Student: The target is a DUF2442 domain-containing protein from Cellvibrio sp. PSBB006.

Target sequence: MPELSVKKAKHIKSHILDIEFSDGEHRLVDFAPFIFSVGHPDYERYKSESGFLTFKIEDGNLNWDDYTMIFPVEDLYSGKLAR

Starting antibody Fv, heavy (HC) and light (LC) chains, each numbered sequentially: VH: DVQLQESGPSLVKPSQTLSLTCSVTGDLITKGSWSWIRKFPGNRLEYMGYVNKYDSGFYNPSLKSRISITRDTSKNQYYLDLNSVTTEDTATYYCANRSLKYWGQGTLVTVSA VL: DIVLTQSPATLSVTPGNSVSLSCRASQSVRRLLHWYQQKSHESPRLLIKFASSLVSGIPSRFSGSGSGTDFTLSINSVETEDFGMYFCQQLYQFGPTFGGGTKLEIK

A model of the two together, with the target as the first chain:
Amino acid sequence: MPELSVKKAKHIKSHILDIEFSDGEHRLVDFAPFIFSVGHPDYERYKSESGFLTFKIEDGNLNWDDYTMIFPVEDLYSGKLAR
Amino acid sequence: DVQLQESGPSLVKPSQTLSLTCSVTGDLITKGSWSWIRKFPGNRLEYMGYVNKYDSGFYNPSLKSRISITRDTSKNQYYLDLNSVTTEDTATYYCANRSLKYWGQGTLVTVSA
Amino acid sequence: DIVLTQSPATLSVTPGNSVSLSCRASQSVRRLLHWYQQKSHESPRLLIKFASSLVSGIPSRFSGSGSGTDFTLSINSVETEDFGMYFCQQLYQFGPTFGGGTKLEIK
Repeated sequence: MPELSVKKAKHIKSHILDIEFSDGEHRLVDFAPFIFSVGHPDYERYKSESGFLTFKIEDGNLNWDDYTMIFPVEDLYSGKLAR
Repeated sequence: DVQLQESGPSLVKPSQTLSLTCSVTGDLITKGSWSWIRKFPGNRLEYMGYVNKYDSGFYNPSLKSRISITRDTSKNQYYLDLNSVTTEDTATYYCANRSLKYWGQGTLVTVSA
Repeated sequence: DIVLTQSPATLSVTPGNSVSLSCRASQSVRRLLHWYQQKSHESPRLLIKFASSLVSGIPSRFSGSGSGTDFTLSINSVETEDFGMYFCQQLYQFGPTFGGGTKLEIK
């Protein structure tokens, strides 16, 4: 099967993105539970909406700050962002 | 075309501090995160850490008590300081961006009495 | 820490033949794995992103496959310029780690 990839991501509110995948499916993904619970210093800036919205779509995935924060595409698709 | 270049001493004595500079051209270090990596004799690579655009970062736990990575945005440079070196710190040291896409040429640092 | 084990440590090949290099992770990294090439006297060069995505400018004879814990870098019809070290690197666990490398050398 072709590998699943992120095509588009639209900010809905707060830390929620509407993500369109390569199969045409959309998922509403809430990043706040991960961001506010992980406790790592490098993720503190993503608690603000302005910091969170610095992501870019690169190589079929969401990328924050040169892979400082990145999620497996499968985890974005399922909505399970735990590590 | 981002380019990185390491500079600093090629020989450091045990117990001293190894200090290296990475000069970046083709982009501003103010916007990214910037890493140090080293390659030991025998070709083992070790990720040492990075400094981010907020002057904070990550340090490999095996080095945490000895390592500092800092930057000077006015010079477009960032730095590695590794304290209390031993002969086991002999390696080729590379600077690279956070995603490890752009690398410097590397500089061999030998730690020897 | 996630340990990446590369095999074989050294692979001797005659130019024109094809090879496969293995990288195994001690736990699943999904597809968050990169491959690098390092030729003598050069810095590492990114070849493959996310297990299978070929970097722009890298020859199509290079390919990557796998997910989870087992990954393969394949080189079809090895050329003399391909000899050197190959490393895998994971981005799943914070604080990336590298495999021990495979040396590709002329037979």

Tutor: Every structure and effect described here comes from computational prediction rather than measurement.

Student: Can I order HC S33P without worrying about losing binding?

Tutor: Binding is predicted to improve. Ser33, in CDR-H1, only grazes target Asp66 and Thr68, whereas proline packs against Asp65 and Asp66. HC Arg98 also gains a backbone hydrogen bond with target Asp66, and LC Arg30 reaches target Glu74. The rigid ring may help seat the loop. This design becomes the parent.

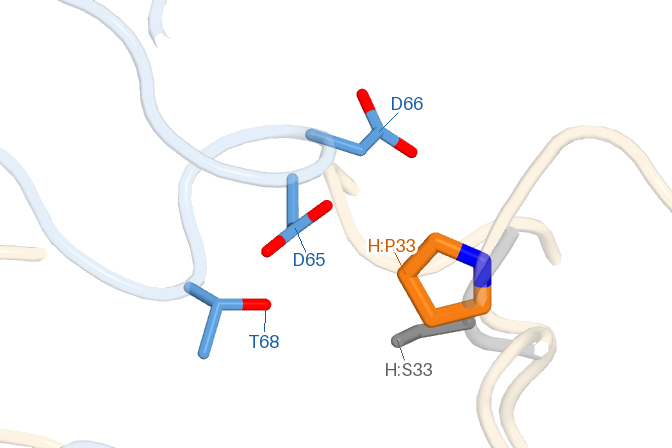
HC S33P near Asp65, Asp66 and Thr68, with the old side chain gray, the new one orange and target residues blue. Only one of the repeated predictions is pictured each time, with dashes for its possible hydrogen bonds; only those that persist from model to model count as bonds in the text.

Student: Briefly: HC P33R with LC L32K, and binding?

Tutor: The pair is predicted to impair it severely. Pro33's packing and LC Leu32's contact with target Pro72 are both at stake, but no reliable pose emerges. Long, charged side chains may fit these sites poorly, even near acidic residues. The parent stays.

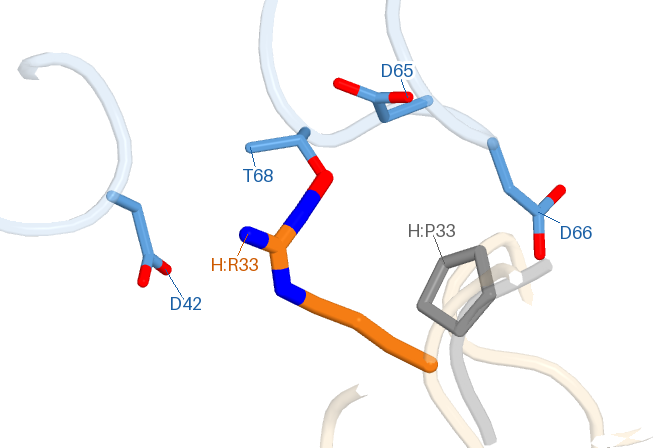
HC P33R near target Asp42, Asp65, Asp66 and Thr68.

Student: Is binding preserved with HC F58H and LC K49H?

Tutor: No, it is predicted to fall sharply. His58, in CDR-H2, adds a hydrogen bond to target Asp42, which phenylalanine only brushes. However, the framework residue LC Lys49 has a salt bridge to target Asp59 that the shorter, mostly neutral histidine loses. That may outweigh the gain.

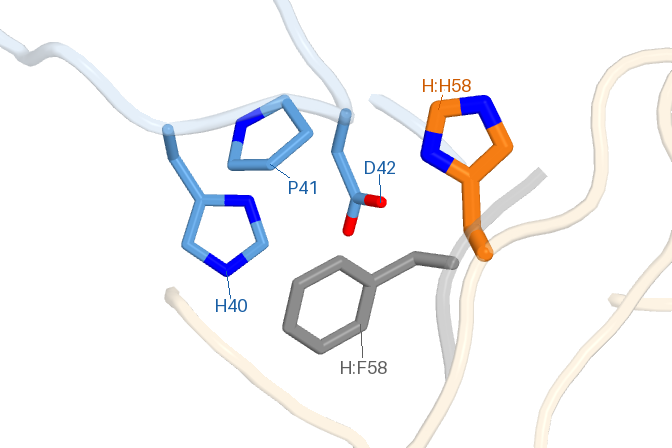
HC F58H near target His40, Pro41 and Asp42.

Student: Does LC Y92N enhance binding?

Tutor: No, it reduces predicted binding. Tyr92, in CDR-L3, lies against target Pro72, while asparagine finds no lasting contact. New polar interactions elsewhere, including a salt bridge from LC Arg31 to target Glu74, apparently cannot replace an aromatic face against proline.

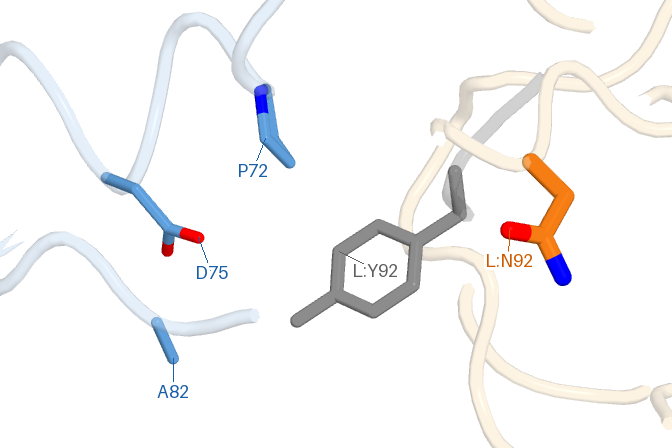
LC Y92N near target Pro72, Asp75 and Ala82.

Student: With LC F50L/Y92E, would the binder hold on more firmly?

Tutor: No, much less firmly in the model. Phe50, in CDR-L2, spans target Asp59, Tyr67 and Ile70, but leucine reaches only Ile70. Glu92 touches target Arg83 but gives up Pro72. Losing both aromatic surfaces probably hurts, though their shares cannot be separated.

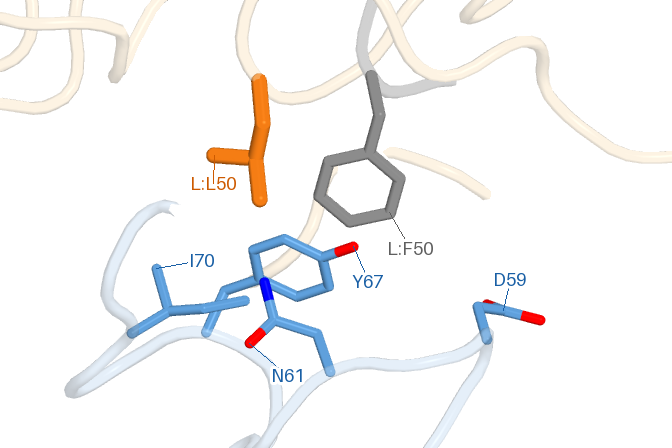
LC F50L near target Asp59, Asn61, Tyr67 and Ile70.

Student: Evaluate the effect of LC K49T/F94Y on affinity.

Tutor: Predicted affinity decreases greatly. Threonine loses the bridge to target Asp59, and Tyr94, in CDR-L3, loses phenylalanine's packing against target His40 and Asp42. The whole pose shifts, so neither loss is necessarily a local effect.

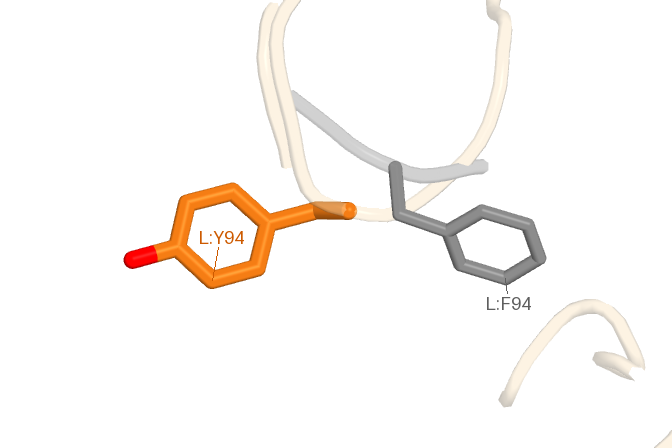
LC F94Y with the parent superimposed on the variant, and no target residue near enough to draw.

Student: Can I order LC K49F and expect to keep binding?

Tutor: No, binding likely drops a long way. Phenylalanine packs against target Asp59 but cannot form a salt bridge. This lone substitution suggests that position 49 needs positive charge, which fits the histidine and threonine designs too.

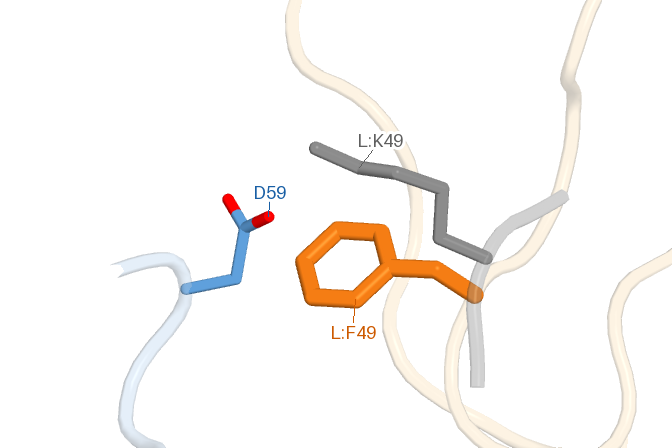
LC K49F beside target Asp59.

Student: Briefly: what does HC Y54Q/S99K do to binding?

Tutor: It improves predicted binding. In CDR-H3, Lys99 trades serine's hydrogen bonds to target Asp66 for salt bridges to Glu58 and Asp66, while still packing on Tyr67. Gln54, in CDR-H2, has less contact with target Arg45 than tyrosine has. Lysine's fit to the acidic patch is the likelier cause, though it is not isolated. This is the new parent.

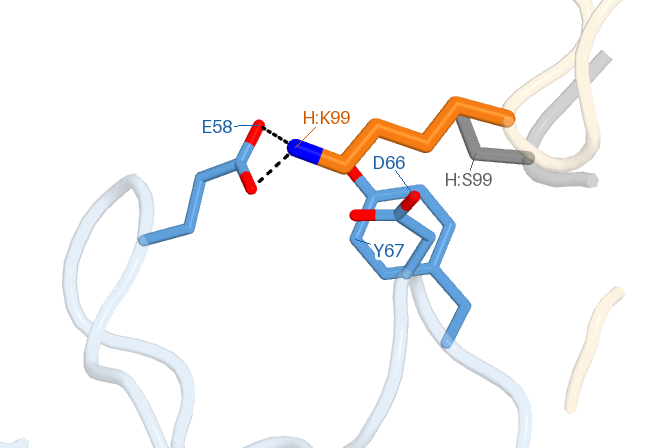
HC S99K near target Glu58, Asp66 and Tyr67.

Student: Is binding preserved in the LC F50H/L91V variant?

Tutor: No, it is predicted to be far weaker, with no dependable pose. In the parent, Phe50 and Leu91, in CDR-L3, both cover target Tyr67 and Ile70. A more polar ring and a shorter side chain may leave that hydrophobic patch poorly filled.

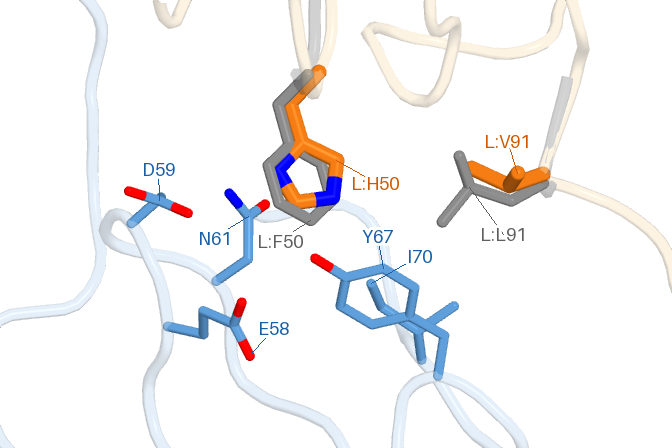
LC F50H/L91V laid onto the parent's pose, near target Glu58, Asp59, Asn61, Tyr67 and Ile70.

Student: Does LC S53K/F94P enhance binding?

Tutor: Yes, in the prediction it does. Ser53, in CDR-L2, has no stable contact, whereas lysine packs against target Asp59, bringing more positive charge near that acid. Pro94 keeps phenylalanine's contacts with target His40 and Tyr43 and may stiffen its loop. Either could contribute, and both carry forward.

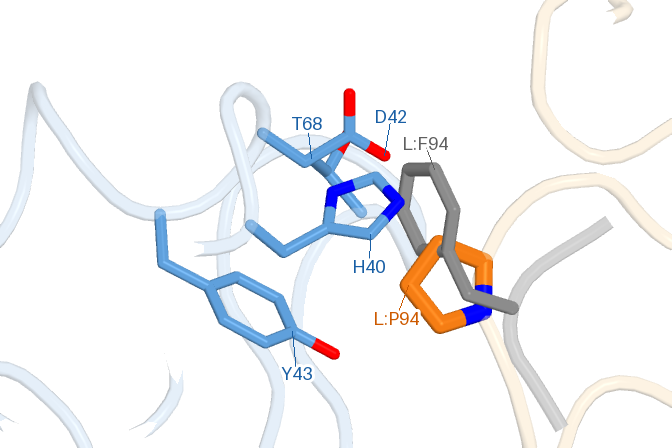
LC F94P near target His40, Asp42, Tyr43 and Thr68.

Student: Would HC F58L with LC K49R give a firmer hold?

Tutor: No, the modelled hold is about as firm as before. Leu58 still packs against target Asp42, exchanging His40 for Pro41. Arg49 keeps the salt bridge to target Asp59, consistent with charge being what matters there. The parent is unchanged.

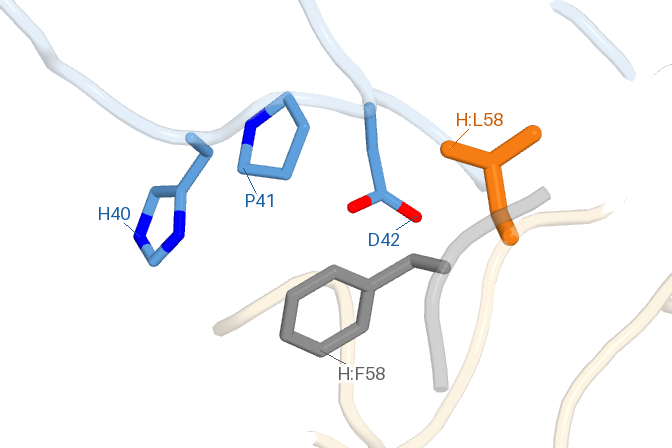
HC F58L near target His40, Pro41 and Asp42.

Student: Evaluate how HC Y50I with LC F50Y affects affinity.

Tutor: Computed affinity decreases steeply, and no trustworthy pose remains. Isoleucine cannot make the hydrogen bond that HC Tyr50, in CDR-H2, gives target Asp42. On the LC, an added hydroxyl might crowd Phe50's site. Either could be responsible.

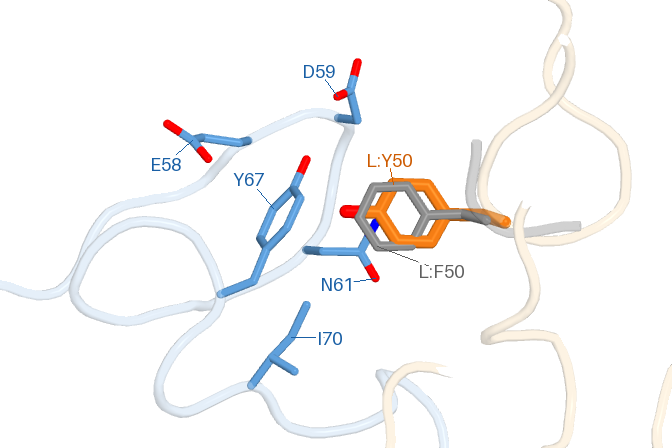
LC F50Y laid onto the parent's pose, near target Glu58, Asp59, Asn61, Tyr67 and Ile70.

Student: Can I order HC G32R/F58H without losing binding?

Tutor: Yes, binding is expected to improve. His58 keeps packing against target Asp42 and adds a hydrogen bond, though it loses His40. This suggests that LC K49H caused the earlier drop with F58H. Arg32, in CDR-H1, only skims target Asp66, as glycine does, so contacts do not explain any part it plays. HC Lys99 loses its bridge to Asp66, yet this design becomes the parent.

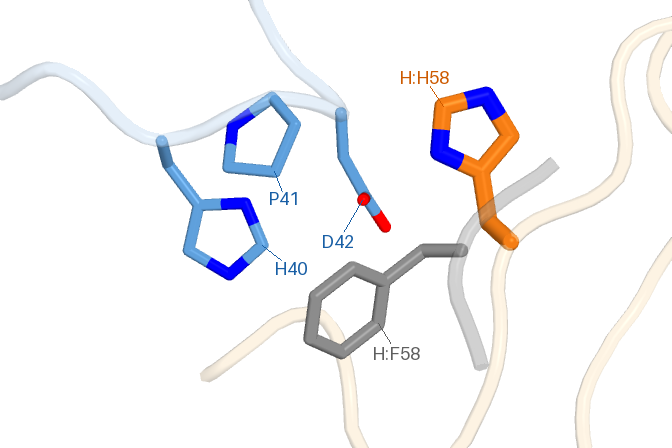
HC F58H beside target His40, Pro41 and Asp42.

Student: Briefly: LC S52N/Y92F and binding?

Tutor: No clear effect is predicted. Asn52, in CDR-L2, retains serine's hydrogen bond to target Glu3. Phe92 keeps the packing on target Pro72 and Arg83 and the backbone hydrogen bond with Arg83, so tyrosine's hydroxyl seems dispensable. The parent stays.

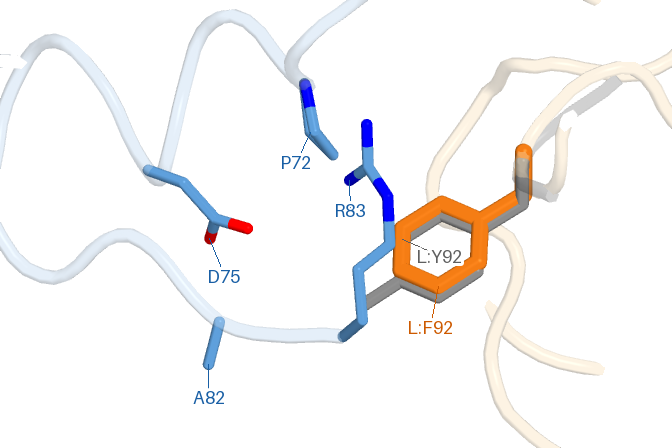
LC Y92F near target Pro72, Asp75, Ala82 and Arg83.

Student: Is binding preserved with LC R30Y?

Tutor: Yes, predicted binding is essentially preserved. Tyrosine in this CDR-L1 position still packs on target Pro72 but loses arginine's contact with Glu74 and salt bridge to Asp75. That bridge appears less important than the one to Asp59. The parent keeps arginine.

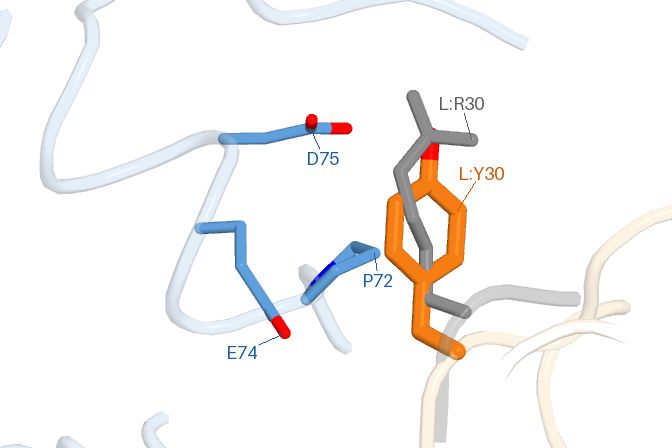
LC R30Y near target Pro72, Glu74 and Asp75.

Student: Does LC L91W enhance binding?

Tutor: No, computed binding is about the same. Tryptophan packs on target Tyr67 as leucine does. HC Arg98 gains hydrogen bonds to target Thr68 and the Tyr67 backbone, but these bring no net benefit. The site seems to accept more bulk without rewarding it, and leucine stays.

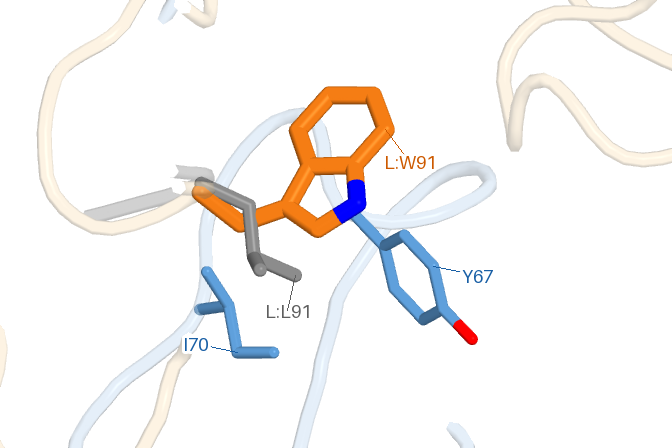
LC L91W near target Tyr67 and Ile70.

Student: Which design is best overall?

Tutor: The one carrying HC G32R/S33P/Y54Q/F58H/S99K and LC S53K/F94P. It has a confidently modelled interface and is predicted to bind far better than the starting antibody.

Final sequence: VH: DVQLQESGPSLVKPSQTLSLTCSVTGDLITKRPWSWIRKFPGNRLEYMGYVNKQDSGHYNPSLKSRISITRDTSKNQYYLDLNSVTTEDTATYYCANRKLKYWGQGTLVTVSA VL: DIVLTQSPATLSVTPGNSVSLSCRASQSVRRLLHWYQQKSHESPRLLIKFASKLVSGIPSRFSGSGSGTDFTLSINSVETEDFGMYFCQQLYQPGPTFGGGTKLEIK

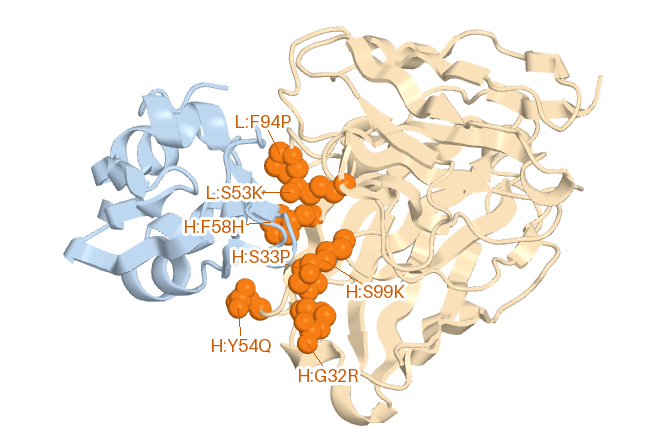
The final complex, with the target pale blue, the binder pale orange and side chains that differ from the start as orange spheres.

Student: What does this target want from a binder?

Tutor: The predictions favor positive side chains facing its acids, most clearly lysine or arginine at LC 49 for target Asp59. HC Lys99 by target Glu58 and LC Lys53 by Asp59 fit that theme, though each arrives with a partner substitution.

They also favor nonpolar cover for target Tyr67, Ile70 and Pro72: phenylalanine at LC 50, leucine or tryptophan at LC 91, leucine at LC 32, and tyrosine or phenylalanine at LC 92. Target Asp42 takes hydrogen bonds from HC Tyr50 and His58, while proline suits HC 33 and appears to suit LC 94.

They argue against removing the charge at LC 49 or the ring at LC 92. Paired substitutions also warn, less decisively, against replacing LC Phe50 or HC Tyr50, or putting long, charged side chains at HC 33 and LC 32.